The target is the bleomycin resistance protein from Nocardia.

Target sequence: MAAESSNLSAPVPILRIFDVAKAYEFYRDYLGFTVDWEHRFEPGLPLYAQVSRAAATLHLSEHHGDGTPGTTLWIAVDDIGALHAELASKQYGFARPGAPEDGPGGPGFEVTDPFGNTLRFAQPE

Starting nanobody, numbered sequentially along the chain: DVQLVESGGGLVQAGGSLRLSCAASGFTSSNLFAYWGRQAPGKGREWVSGIFLISGNTYYASSVKGRFTISRDNAKNTLYLQMNNLKPEDTALYYCATVDISRVTGGEPYYYWGQGTQVTVSS

Predicted structure:
């Protein structure tokens, strides 16, 4: 273990969601995240879940007051073209990202989930 | 390992108040959720109240909302349940619990439970 310089860990953003099935269709089935665990205090109460893909870890929350609706995340990607091709090949009917475009932080594109949260993917140089 | 020890139970008249404490040891950053449950004689376990330890969001069963308040003292690693306006139907063994997100079986985080403290509400 070579991480010796910081007492902060990578942040885990909490994204507000309003429908679990639509959230999993977007994050798990479309974006390829794995659902690591789910928690509800009781059946019928709000879901809180962790999803991850490689180094990206997110929490998805139905809880009132968690996260800000319409949050934007900037996420670095090793190969933006490969990610774009992966997403373009899928049958998700509500988001079709445009081709990667040059911009601050490298070529990128963004996708928006059903709740207004935006993920901006970019390949830094 | 997480260990949870409840205290503060006892006999109280209807309309009275009690404050339960749950002393926790072995908590890590992986213990994100904590809660109180109860079990009355001859009944199954009933969830009472929960707290997301990071944000402080609190939740309550409809039967106790407005009467009970869950809280945590982070410095002492202690969970509390303030119980006001107690009713005979609140009589139960009260236990605290936590969830460890670093230990997952079948898509569910692992639960740790205390042994409980008895609350008896006389009419």
């Amino acid at each position: 273990m070579a991480a010796e310089s910081s007492n902060l860990s990578a942040p885990v953003p909490i994204l507000r969601i309003f429908d679990v099935a639509k959230a999993y269709e977007f994050y798990r089935d479309y974006l390829g995240f794995t659902v690591d665990w789910e928690h509800r205090f009781e059946p019928g109460l709000p879901l809180y879940a962790q999803v991850s893909r490689a180094a990206a870890t997110l929490h998805l929350s139905e809880h009132h007051g968690d996260g800000t609706p319409g949050t934007t995340l900037w996420i670095a990607v090793d190969d933006i073209g490969a990610l774009h091709a992966e997403l373009a090949s899928k049958q998700y009917g509500f988001a079709r990202p445009g081709a990667p475009e040059d911009g601050p932080g490298g070529p990128g594109f963004e996708v928006t989930d059903p709740f207004g949260n935006t993920l901006r993917f970019a390949q830094p140089e | 390992d997480v260990q949870l020890v409840e205290s503060g139970g006892g006999l109280v008249q209807a309309g009275g108040s009690l404050r339960l404490s749950c002393a926790a040891s072995g908590f890590t950053s992986s213990n994100l959720f904590a809660y109180w449950g109860r079990q009355a004689p001859g009944k199954g376990r009933e969830w009472v109240s929960g707290i997301f330890l990071i944000s402080g969001n609190t939740y309550y069963a409809s039967s106790v909302k407005g009467r009970f308040t869950i809280s945590r003292d982070n410095a002492k690693n202690t969970l509390y349940l303030q119980m006001n306006n107690l009713k005979p139907e609140d009589t139960a063994l009260y236990y605290c619990a936590t969830v460890d997100i670093s230990r997952v079986t079948g898509g569910e985080p692992y639960y740790y439970w205390g042994q409980g403290t008895q609350v008896t509400v006389s009419s």

All structures and binding outcomes here are predictions drawn from modeled interfaces, not measurements.

## Mutant 1

With the starting nanobody as the reference, what does p.Gly50Val in CDR2 do?

Prediction: It impairs binding and is dropped. Valine adds a branched side chain where glycine has none, but neither design can be placed reliably on the target, so contacts cannot explain the loss.

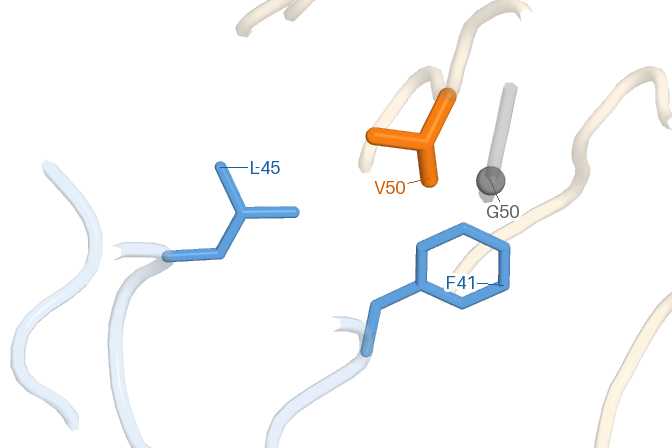
The p.Gly50Val site, with the old residue in gray, the new side chain in orange and target Phe41 and Leu45 in blue. These views use one predicted model apiece and draw its polar contacts as dashes; the text follows the consensus of the predictions, so the two can differ.

## Mutant 2

How does p.Phe33Tyr in CDR1 fare?

Prediction: It comes out behind, and Phe33 stays. The edit adds only a hydroxyl to the ring; with both complexes uncertain, the reason for its cost is unclear.

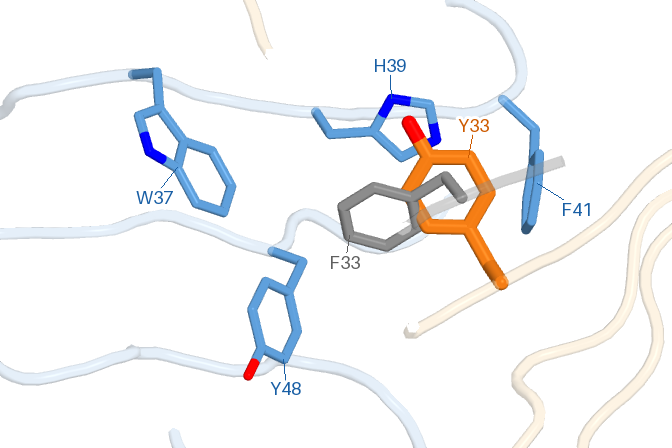
The p.Phe33Tyr edit with target Trp37, His39, Phe41 and Tyr48.

## Mutant 3

What follows from p.Pro109Thr in CDR3?

Prediction: Binding is about the same, so the reference keeps proline. Threonine grazes target Glu38, while the reference's placement is too uncertain for a comparison of contacts.

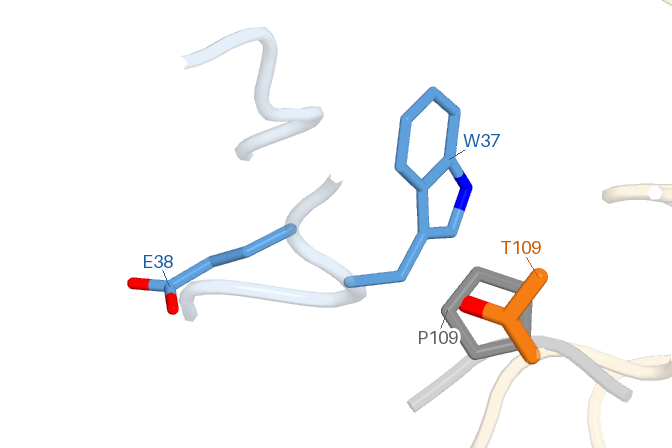
The p.Pro109Thr edit beside target Trp37 and Glu38.

## Mutant 4

What is the effect of p.Phe52Tyr in CDR2?

Prediction: This mutant comes out far ahead and becomes the reference. Where the Phe52 design has no dependable placement, Tyr52 rests against target Tyr48, His63 and Asp66 and forms a hydrogen bond to Asp66. The new hydroxyl probably anchors the ring by giving that acidic residue a polar partner.

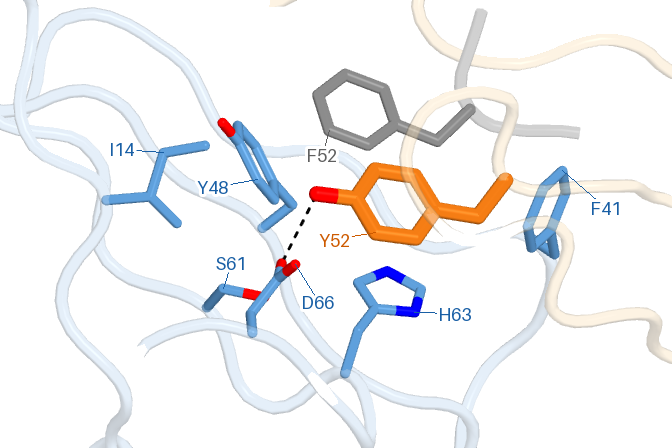
The p.Phe52Tyr edit among target Ile14, Phe41, Tyr48, Ser61, His63 and Asp66.

## Mutant 5

How does p.Ala34Met in CDR1 compare with the reference?

Prediction: The two are roughly level, and Ala34 remains. Alanine and methionine both only brush target Phe41, so the longer side chain adds no appreciable packing against the target.

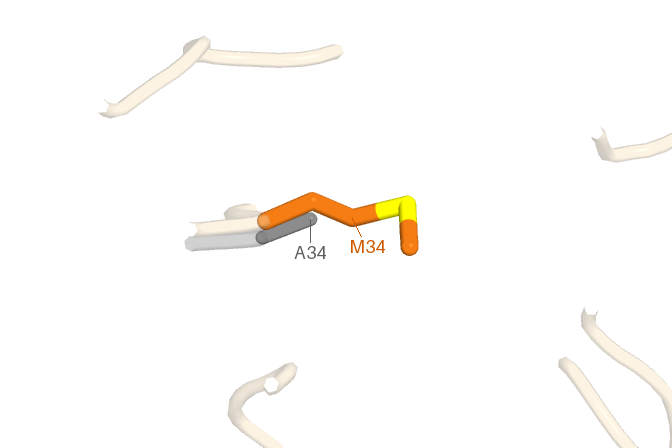
The p.Ala34Met edit, with no target residue near enough to draw.

## Mutant 6

What happens with p.Gly50Met in CDR2?

Prediction: Binding is severely impaired, and the edit is discarded. Gly50 lightly touches target Phe41, whereas with methionine the nanobody loses its reliable placement. A long side chain may take up room that the target's ring needs.

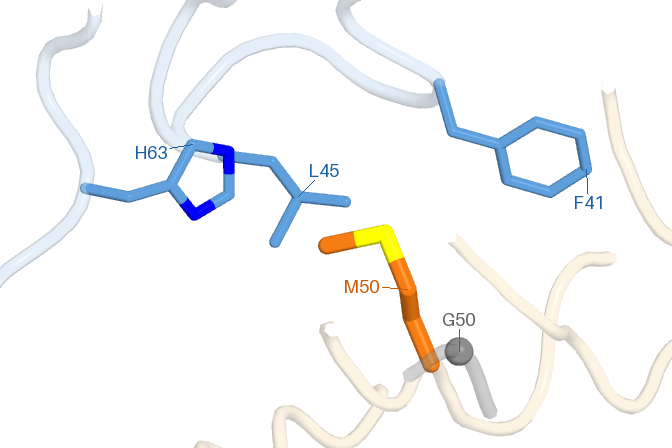
The p.Gly50Met edit with target Phe41, Leu45 and His63.

## Mutant 7

What does p.Gly50Glu do at the same position?

Prediction: It falls far behind, so glycine stays. The light contact with target Phe41 again gives way to an uncertain complex. Burying a charge could be costly, but uncharged valine and methionine also lose, suggesting that size is the shared problem.

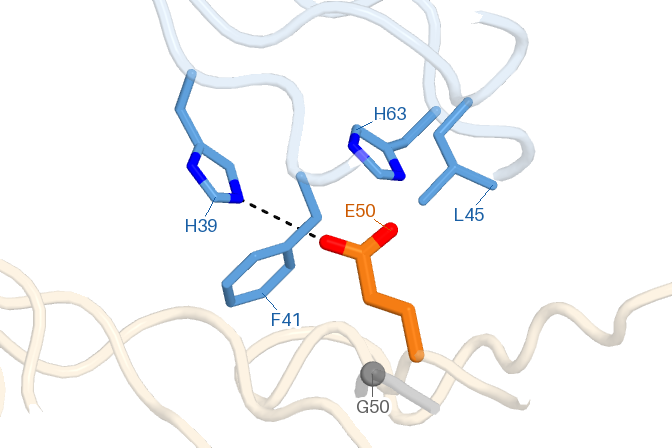
The p.Gly50Glu edit with target His39, Phe41, Leu45 and His63.

## Mutant 8

How does p.Ser29Phe in CDR1 affect binding?

Prediction: It improves binding and joins Tyr52 in the reference. Neither the small, polar serine nor the aromatic phenylalanine holds a consistent contact with the target. An effect on loop shape is possible, but the contacts do not explain the gain.

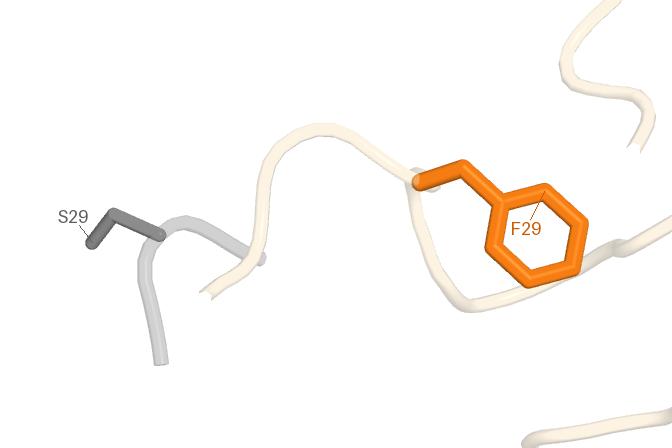
The p.Ser29Phe edit, with the old binder laid onto the new pose and no target residue close enough to show.

## Mutant 9

Where does p.Ala34Leu in CDR1 leave the design?

Prediction: Binding is essentially unchanged, and the edit is not kept. Leucine, like alanine, makes only glancing contact with target Phe41, so extra hydrophobic bulk seems to offer little here.

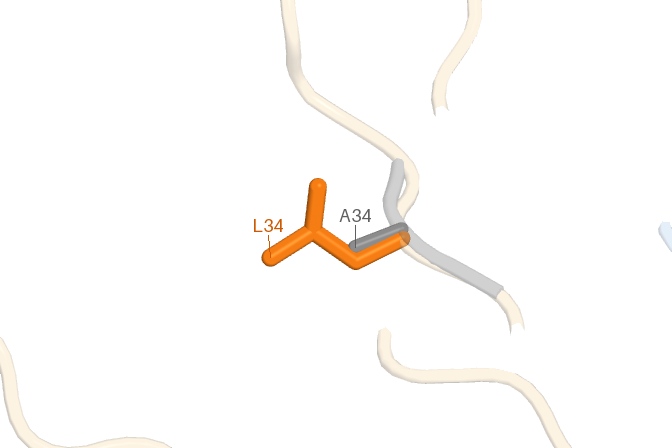
The p.Ala34Leu edit, with no target residue in drawing range.

## Mutant 10

What comes of p.Tyr52Trp in CDR2?

Prediction: The mutant comes out behind, and Tyr52 is retained. Tryptophan preserves the contacts with target Tyr48, His63 and Asp66, including the hydrogen bond, and also reaches Phe41. However, binder Phe33 loses its packing against target Tyr48, and binder Tyr35 loses both its packing and its hydrogen bond with target His39. The larger ring appears to fit at its neighbors' expense.

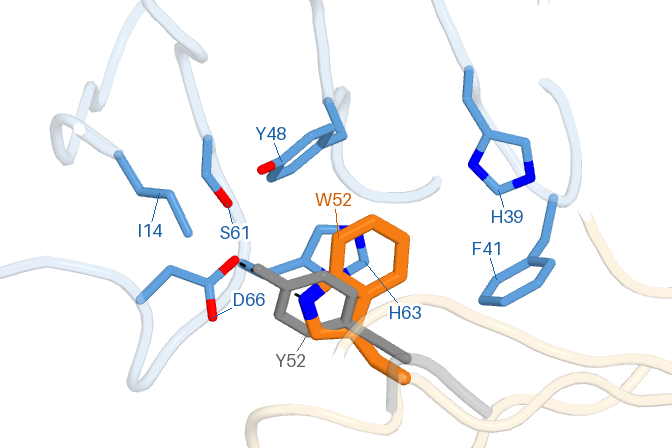
The p.Tyr52Trp edit among target Ile14, His39, Phe41, Tyr48, Ser61, His63 and Asp66.

## Mutant 11

How does p.Tyr35Arg in CDR1 fare?

Prediction: It comes out ahead and is carried forward with Phe29 and Tyr52. Tyr35 lies against target His39 and Phe41 and hydrogen-bonds to His39. Arginine keeps only the Phe41 contact, while binder Tyr111 gains a hydrogen bond to His39. The benefit may come from this exchange of partners, or from the favorable pairing of a positive side chain with an aromatic ring.

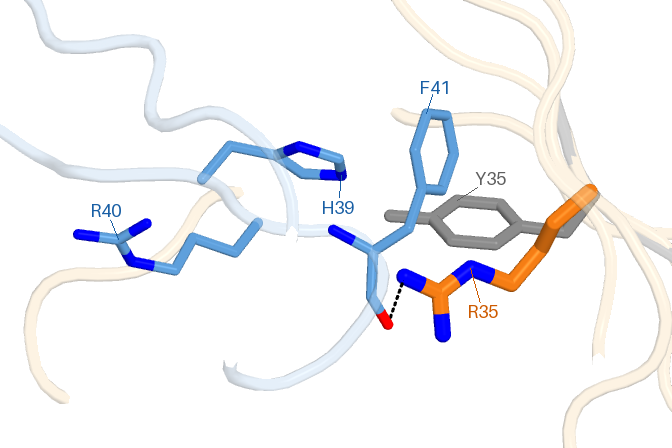
The p.Tyr35Arg edit beside target His39, Arg40 and Phe41.

## Mutant 12

What does p.Ala34Met do in the current reference?

Prediction: Here it impairs binding, so Ala34 stays. Either residue just skims target Phe41, and binder Phe33 gains packing against target His63, which does not explain the loss. The same edit is neutral without Phe29 and Arg35, suggesting that its effect depends on the surrounding loop.

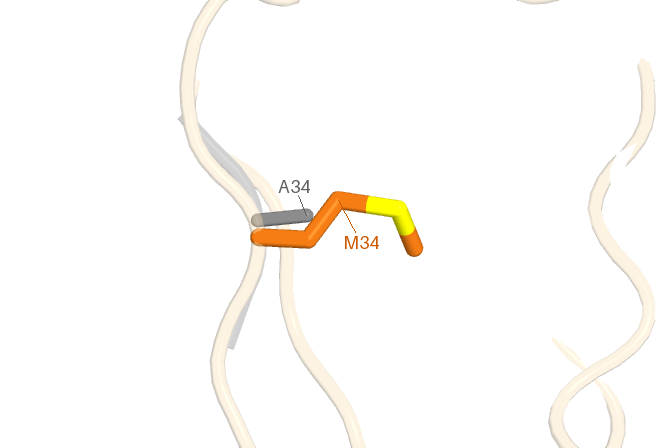
The p.Ala34Met edit, with no target residue close enough to appear.

## Mutant 13

What is the effect of p.Asn57Thr in CDR2?

Prediction: It makes little difference, and the reference keeps Asn57. Both residues hydrogen-bond to the backbone of target His64, so either polar side chain seems adequate. Binder Ser55 gains a hydrogen bond to that backbone and contact with target Gly65, and binder Phe33 meets target His63, all without a net benefit.

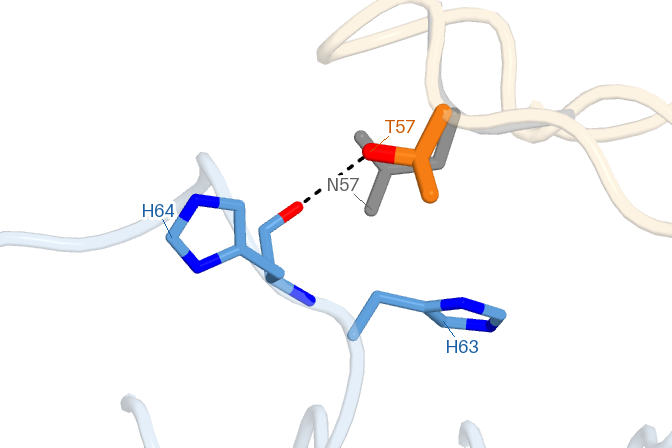
The p.Asn57Thr edit next to target His63 and His64.

## Mutant 14

How does p.Gly50Arg in CDR2 compare with the reference?

Prediction: It comes out far behind and is set aside. Glycine sits just within reach of target Phe41, but arginine leaves the complex without a trustworthy arrangement. Hydrophobic, negative and positive replacements all lose here, which points to a lack of space.

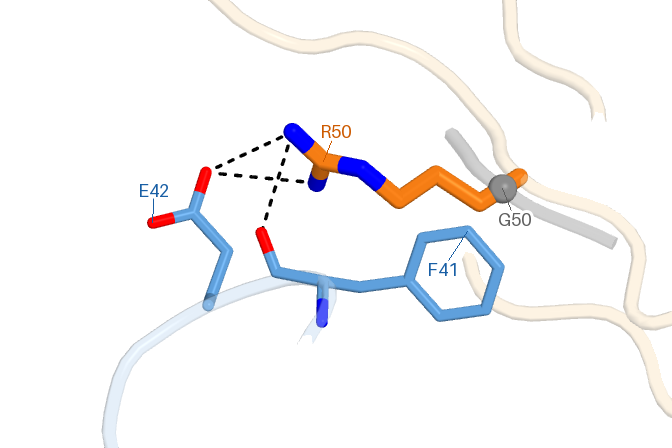
The p.Gly50Arg edit with target Phe41 and Glu42.

## Mutant 15

What follows from p.Tyr59Phe in CDR2?

Prediction: Binding holds about steady, and Tyr59 is kept. Both rings lie against target Phe41, Leu45, Pro46 and His63. Removing the hydroxyl costs a hydrogen bond to His63, while binder Ser55 gains one to the backbone of target His64. The ring probably matters more than its hydroxyl, although the new bond may mask a loss.

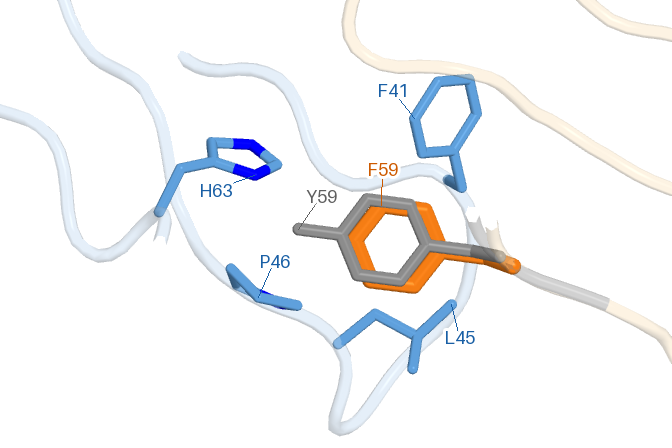
The p.Tyr59Phe edit among target Phe41, Leu45, Pro46 and His63.

## What the target wants

The best design carries p.Ser29Phe/p.Tyr35Arg/p.Phe52Tyr and comes out far ahead of the start in the prediction.

Its sequence: DVQLVESGGGLVQAGGSLRLSCAASGFTFSNLFARWGRQAPGKGREWVSGIYLISGNTYYASSVKGRFTISRDNAKNTLYLQMNNLKPEDTALYYCATVDISRVTGGEPYYYWGQGTQVTVSS

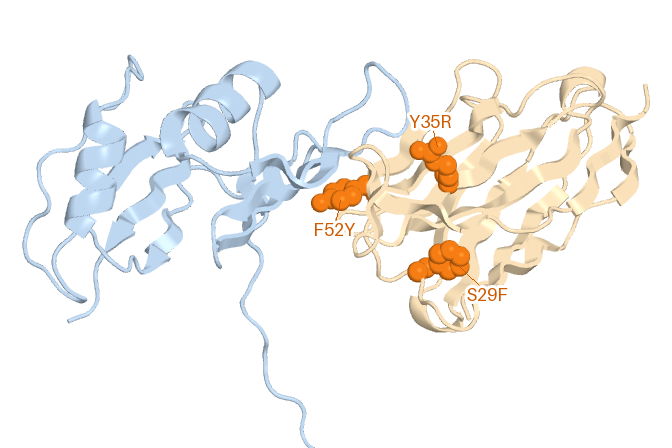
The whole final complex, with the target in pale blue, the binder in pale orange and the side chains that differ from the start as orange spheres.

The predictions favor a binder that covers the target's aromatic residues and adds a few well-placed hydrogen bonds. In the confidently modeled final interface, binder Phe33, Arg35, Tyr59 and framework Trp47 gather around target Phe41. Binder Leu32, Ile101, Val104 and Pro109 give target Trp37 hydrophobic partners, and Leu32 and Phe33 also meet target Tyr48. Hydrogen bonds link binder Tyr111 to target His39, and the backbone of binder Gly107 to that of target Glu38.

The clearest preferences in the binder are tyrosine at 52, which pairs ring packing with a hydrogen bond to target Asp66, and glycine at 50, which apparently leaves room for target Phe41. Arginine is favored over tyrosine at 35, and phenylalanine over serine at 29, the latter for no evident reason at the interface. Position 59 accepts tyrosine or phenylalanine, and 57 accepts asparagine or threonine as a partner for the target's His64 backbone.

The predictions argue against adding a side chain at 50, enlarging 52 to tryptophan or adding bulk at 34, which is neutral at best. Tyrosine at 33 is also disfavored, though it is tested only in a design whose placement is uncertain.